The target was the small ribosomal subunit protein mS41 from Kickxellaceae.

Target sequence: MGQFDNPETFLKTIGRGCEKFAEKFKDWDHLFRVSSAAMKSDMGIGPKQRKWILMWTNKFRLGINPYLIQTSKKHTMKRSERLARAKRRRHD

Starting nanobody, numbered sequentially along the chain: DVQLVESGGGLVQPGGSLRLSCAASESIFRNYNLAWYRQGPGEQRELVAVINTNDFTLYADSVKGRFTISRDNAKNMVYLLMSNLRPEDTAVYYCNRMGLGPWGQGTQVTVSS

A model of the two together, with the target as the first chain:
């Protein structure tokens, strides 16, 4: 499967443009340790991205892993139905 | 109720190797991404390595290439194999749900000649 080589990959995976702030995170420890206040004051990250980053780092701690969406499926209707059944309705 | 128990620490010479173990309850092992942290004297606890529930790993740059995190799903164990140890790796090592606490007592690793 995919892997997270660096924080940029994680930030790309969670979406909402969070990857544009990747250079502000020094390493994995920084990404998972940072507070909303530090992201605001020290890094200039906007409130929507701050909330999204914190939500996903917390979800990741809880075993909920972001997934890089591959958009290469050509027959998505049939395959999509089969995959949804196999994946047990992970979305709510 | 959260039970993560670290073991395997000790005194080792620079360049040596050591394997740390983390025993987890079945529910913690199945439901959380797990990580090793370490805290040296007078320092903040820092993230060393993570293994997610799908066996993906990530490593701090300071240990990449020297440390290996792994899981044994049959035994509900997470391991940290530390190779080419340096004095800077001296710390108490903790296994945790990526900072969600509570923190265990940790296991001391001392790298000294």
């Amino acid at each position: 499967m995919g892997q997270f080589d660096n924080p940029e990959t994680f930030l790309k995976t969670i979406g909402r443009g969070c990857e544009k702030f990747a250079e502000k995170f020094k390493d994995w420890d920084h990404l998972f340790r940072v507070s909303s206040a530090a992201m605001k004051s020290d890094m200039g990250i906007g409130p929507k991205q701050r909330k999204w980053i914190l939500m996903w780092t917390n979800k990741f701690r809880l075993g909920i892993n972001p997934y890089l969406i591959q958009t290469s499926k050509k027959h998505t209707m049939k395959r999509s139905e089969r995959l949804a059944r196999a994946k047990r309705r992970r979305h709510d | 109720d959260v039970q993560l128990v670290e073991s395997g620490g000790g005194l080792v010479q620079p360049g040596g190797s050591l394997r740390l173990s983390c025993a987890a309850s079945e529910s913690i092992f199945r439901n959380y991404n797990l990580a090793w942290y370490r805290q040296g004297p007078g320092e903040q606890r820092e993230l060393v390595a993570v293994i997610n529930t799908n066996d993906f790993t990530l490593y701090a740059d300071s240990v990449k290439g020297r440390f290996t995190i792994s899981r044994d799903n049959a035994k509900n164990m997470v391991y940290l194999l530390m190779s080419n140890l340096r004095p800077e790796d001296t710390a108490v090592y903790y296994c945790n749900r990526m900072g969600l606490g509570p923190w265990g007592q940790g296991t001391q690793v001392t790298v000294s000649s």

All structures and binding effects here are model predictions, and experiments might show otherwise.

## Trial 1

With F56P and R97N in place, predicted binding was far weaker than for the starting design, which remained the incumbent. In CDR2, F56 had rested against the target's G2 and Q3, while R97 in CDR3 only grazed its R61. The variant could not be placed reliably. Proline may have distorted CDR2, though either change could have been responsible.

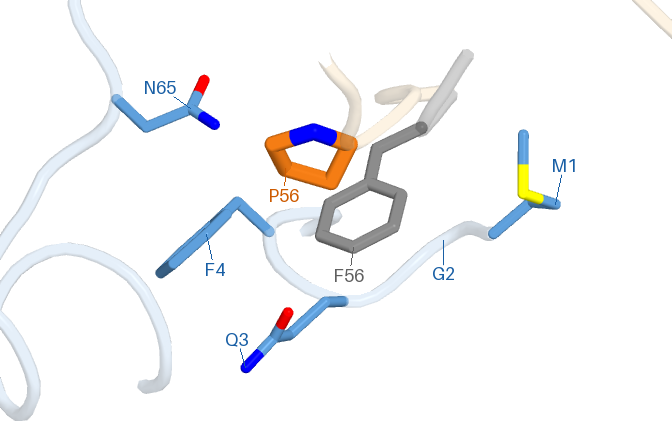
F56P near the target's G2 and Q3, with the old side chain gray, the new one orange and target residues blue. In every panel, a dashed line is a polar contact in that particular model; the discussion ignores those that don't recur across predictions.

## Trial 2

The binder next received L58F and L100V, and predicted binding declined. L58 in CDR2 had lain against the target's W28, and L100 in CDR3 against its R61 and L62. No dependable pose emerged, so crowding by the ring at 58 was only a guess.

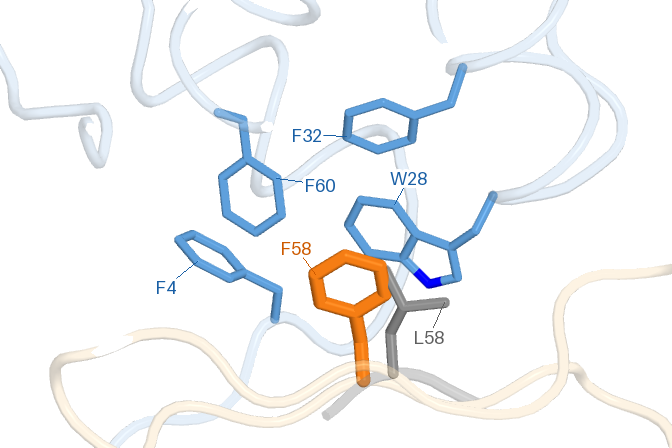
L58F beside the target's F4, W28, F32 and F60.

## Trial 3

The Y32G and M98L variant's predicted affinity decreased, and its position on the target was uncertain. Y32 in CDR1 had covered the target's L62, which glycine has no side chain to do. M98 had touched the target's F32, F60 and R61, and hydrogen-bonded to R61 through its own backbone. The two effects could not be separated.

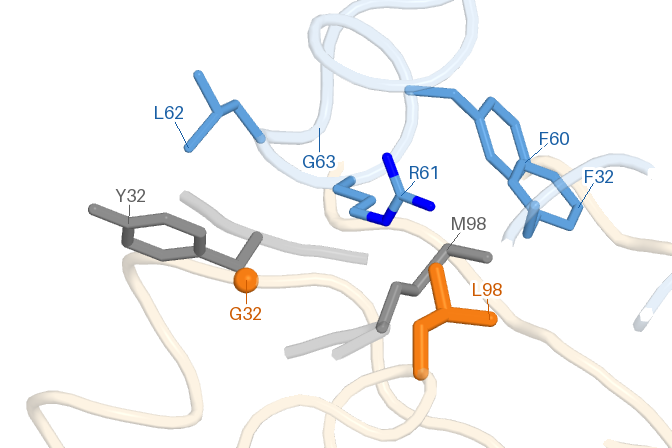
Y32G and M98L with the target's F32, F60, R61 and L62.

## Trial 4

Next came V50L with T53N, whose modelled binding was weaker than the incumbent's. In CDR2, V50 had sat against the target's F60, and T53 had hydrogen-bonded to its N65. Both replacements were larger and perhaps fitted poorly, but there was no trustworthy pose to confirm it.

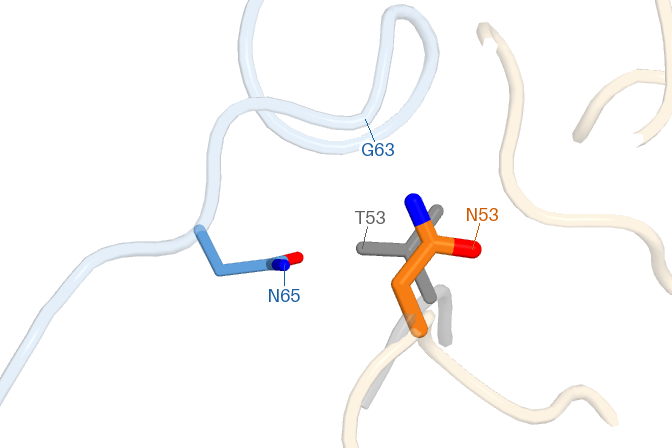
T53N, overlaid on the earlier pose, near the target's G63 and N65.

## Trial 5

Against the incumbent, N33S with F56M was predicted to make a better binder. In CDR1, serine kept asparagine's hydrogen bond to the target's F60 backbone, gave up F60 packing and the N65 bond, and gained packing and a backbone-to-backbone bond with R61. M56 kept the target's G2 and Q3 and also reached F4 and N65.

Nearby, the binder's T57 formed backbone bonds with the target's G2 and F4, and Y59 met Q3, although the binder's N52 and T53 lost contacts with N65. Flexible methionine may have let CDR2 settle along the target's N-terminus. Both changes were carried forward.

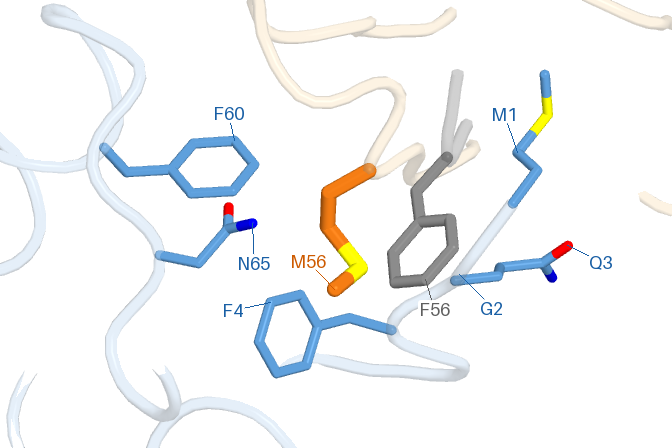
F56M among the target's G2, Q3, F4, F60 and N65.

## Trial 6

V50M with M98D was likely to be highly detrimental to binding. M50 added the target's F32 to its F60 contact. D98 formed a salt bridge with the target's R61 but gave up F32 and F60, and the binder's Y32 left L62. The new charge pair probably could not repay the loss of nonpolar packing.

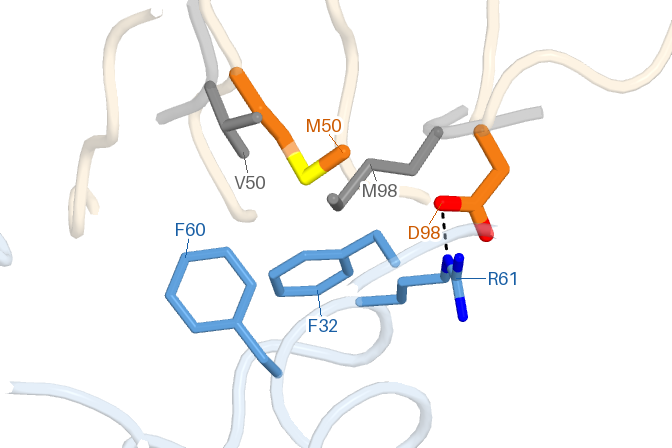
V50M and M98D facing the target's F32, F60 and R61.

## Trial 7

With D55S and L58W in place, predicted binding was far weaker than for the incumbent. D55 in CDR2 had touched the target's M1, and L58 had nestled among its W28, F32 and F60. Tryptophan may have overfilled that aromatic cluster, though no reliable pose was found.

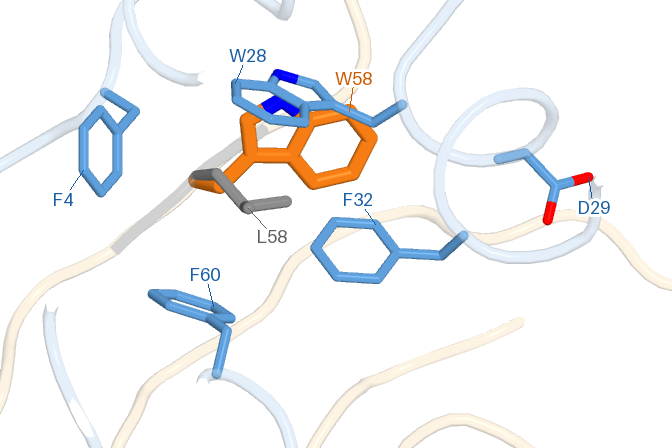
L58W, overlaid on the earlier pose, among the target's F4, W28, F32 and F60.

## Trial 8

T57M and L58G were introduced together, and predicted binding declined steeply. M57 kept the backbone bond to the target's F4 but lost the one to G2, and the binder's Y59 left Q3. G58 merely brushed the target's F4 and W28, probably leaving leucine's place unfilled. With the larger residues tried earlier, this suggested that leucine was a good size here.

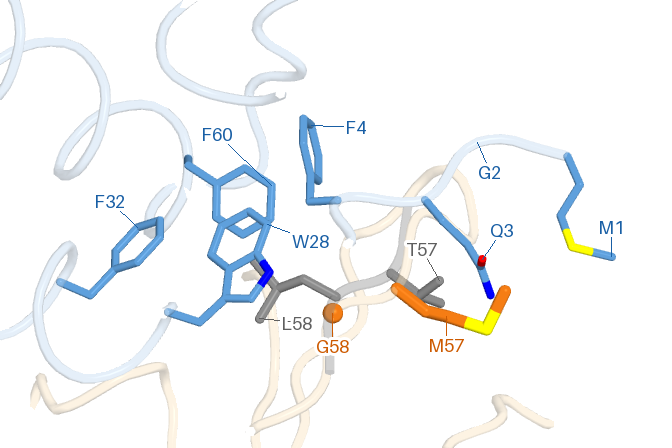
T57M and L58G with the target's G2, F4, W28, F32 and F60.

## Trial 9

The T57R and M98L variant's predicted affinity increased, and it became the incumbent. R57 preserved both backbone bonds and added packing on the target's M1, plausibly through its long side chain. L98 let go of the target's F60 but held F32 and R61, with a backbone bond to R61. The binder's L58 also reached the target's F4, and L47 regained a backbone bond to D29.

M98L had also appeared in trial 3, so its worth seemed to depend on the surrounding changes.

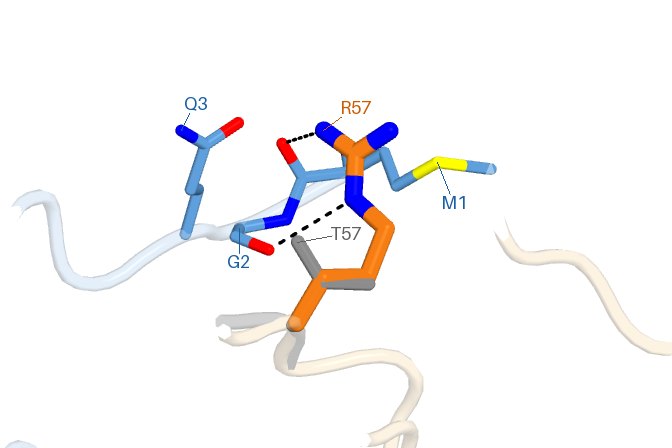
T57R beside the target's M1, G2 and Q3, with the old binder overlaid on the new pose.

## Trial 10

For L98F with L100F, modelled binding was stronger than the incumbent's, and both changes were kept. F98 retained the target's F32 and the bond to R61 but no longer packed on R61. F100 lost leucine's R61 contact and found no lasting partner.

The binder's N52 gained a bond to the target's F60 backbone, while Y32 left L62 and L47 lost its D29 bond. Ring against ring at F32 may have helped, but the contacts did not clearly explain the gain.

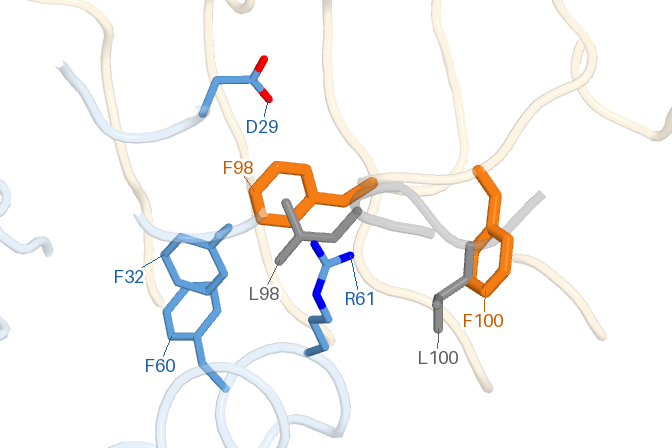
L98F and L100F with the target's D29, F32, F60 and R61.

## Trial 11

Against the incumbent, S33Q with V50S was predicted to make a much poorer binder, with no convincing pose. S33 had hydrogen-bonded to the target's R61 backbone, where glutamine may have been too long. V50 had hardly touched the target's F60, so any cost of serine there may have been indirect.

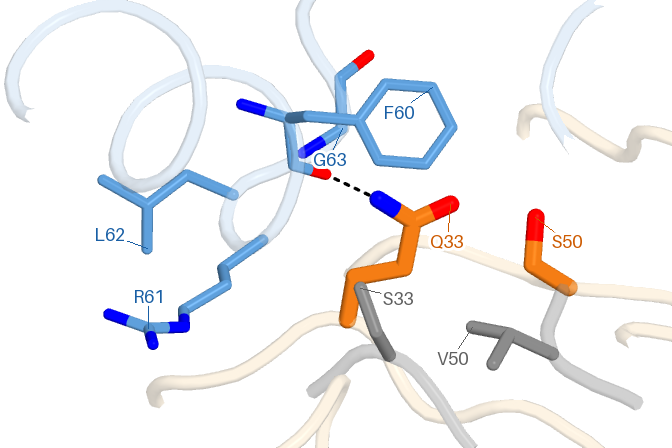
S33Q and V50S near the target's F60, R61 and L62.

## Trial 12

Y59F with G99R was likely to be very harmful to binding, and the complex could not be modelled with confidence. Y59 in CDR2 had leaned on the target's Q3 and bonded to W28 through its own backbone. G99 in CDR3 had skimmed the target's R33 and R61, so a further arginine may have brought crowding and repulsion.

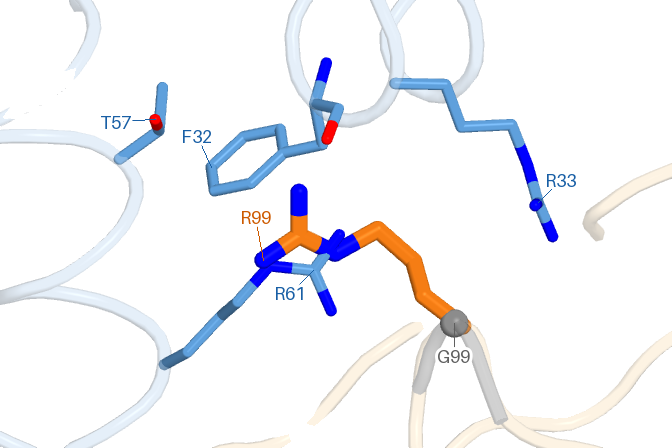
G99R, overlaid on the earlier pose, near the target's F32, R33 and R61.

## Trial 13

With Y59T and G99F in place, predicted binding was weaker than for the incumbent. T59 kept the backbone bond to the target's W28 but lost Q3. F99 packed against the target's R61, yet neighbouring F98 lost its bond to that residue. Glycine may have given CDR3 the shape that bond needed.

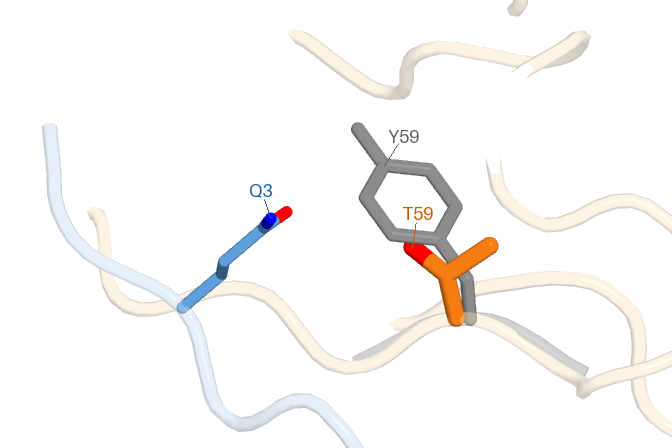
Y59T beside the target's Q3.

## Trial 14

The binder then received V50W and N52H, and predicted binding fell sharply, with no reliable pose. N52 had packed on the target's F60 and G63 and hydrogen-bonded to the F60 backbone and N65. Histidine may not have matched that geometry, and tryptophan added considerable bulk where valine had only grazed F60.

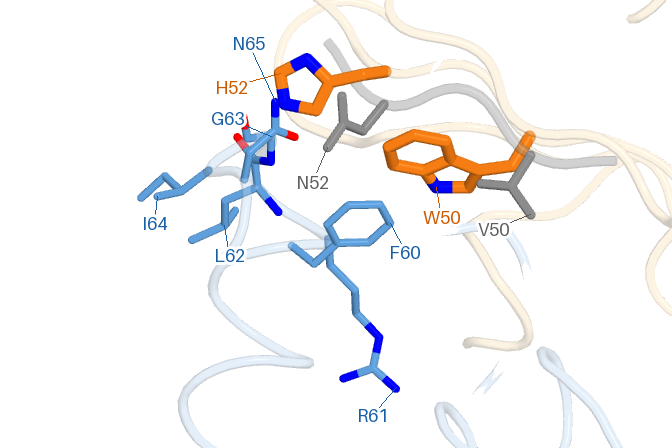
V50W and N52H facing the target's F60, G63 and N65.

## Trial 15

The Y59W and F98Y variant's predicted affinity decreased greatly. W59 kept the backbone bond to the target's W28 but lost Q3. Y98 still touched the target's F32 but lost the bond to R61, perhaps because its added hydroxyl shifted the loop. These were the same losses as in trial 13.

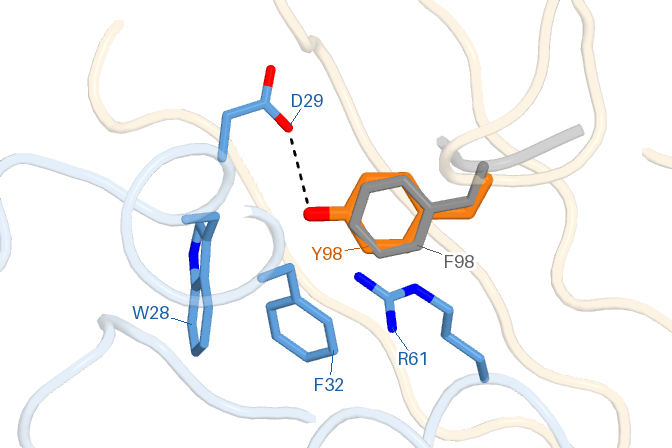
F98Y with the target's W28, D29, F32 and R61.

## Trial 16

For M56Y with R57T, modelled binding was weaker than the incumbent's. Y56 kept the target's G2, F4, F60 and N65 but lost Q3, while T57 made the same backbone bonds as arginine. A rigid ring may have followed this surface less well than methionine, though the reversal at 57 could also have mattered.

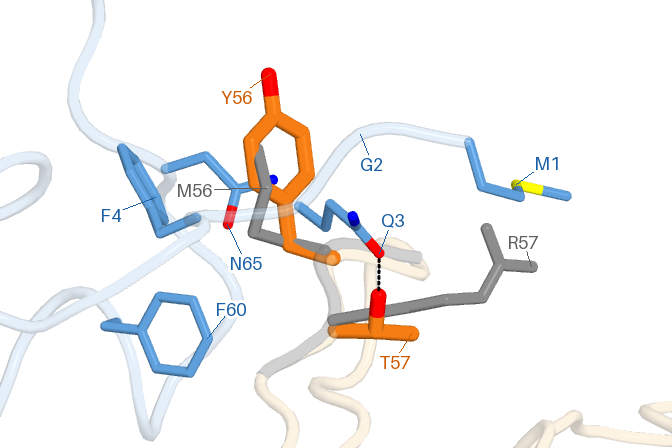
M56Y and R57T along the target's G2, Q3, F4, F60 and N65.

## Trial 17

Against the incumbent, S33D with F98A was predicted to make a far poorer binder, with no dependable pose. S33 and F98 had both hydrogen-bonded with the target's R61. Aspartate cannot donate a side-chain hydrogen bond as serine can, and alanine probably left the target's F32 uncovered.

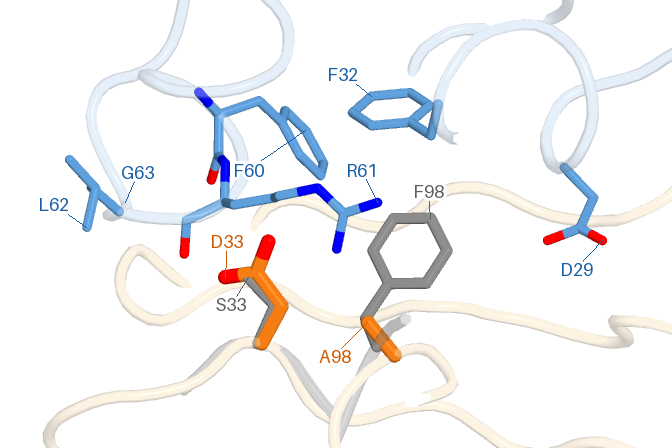
S33D and F98A, overlaid on the earlier pose, near the target's F32, F60 and R61.

## What the target wanted

The best design was that of trial 10, carrying N33S, F56M, T57R, M98F and L100F. It was predicted to bind far better than the start, with a confidently modelled interface.

Final sequence: DVQLVESGGGLVQPGGSLRLSCAASESIFRNYSLAWYRQGPGEQRELVAVINTNDMRLYADSVKGRFTISRDNAKNMVYLLMSNLRPEDTAVYYCNRFGFGPWGQGTQVTVSS

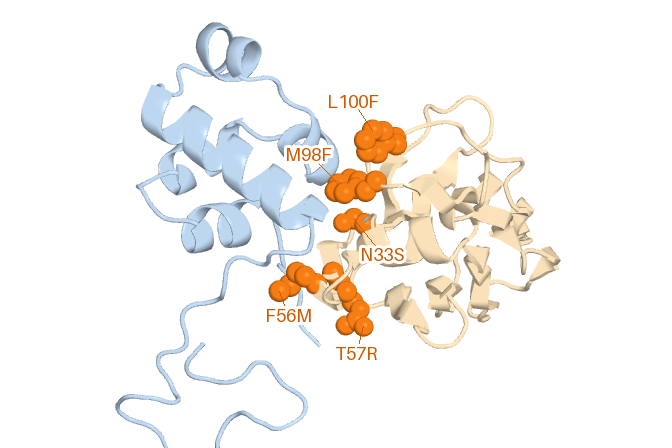
The final complex, with the target pale blue, the binder pale orange and side chains that differ from the start as orange spheres.

The predictions favored a CDR2 lying along the target's N-terminus. That meant flexible methionine at binder position 56, arginine at 57 with its backbone bonded to the target's G2 and F4, and tyrosine at 59 against Q3. The target's aromatic F4, W28, F32 and F60 suited a mid-sized leucine at 58, with phenylalanine at 98 covering F32.

Small polar side chains were favored for the target's exposed backbone: serine at 33 for R61, and asparagines at 52 and 54 for F60 and G63. From the binder's framework, L47 packed on the target's W28 and D29, Y37 bonded to R33, and K64 to the D5 backbone.

The predictions argued against proline at 56, a large ring or glycine at 58, an acidic or tiny residue at 98, longer or charged replacements for serine at 33, and replacing the binder's V50, Y59 or G99. Every change was tested in a pair, so these preferences remained inferences.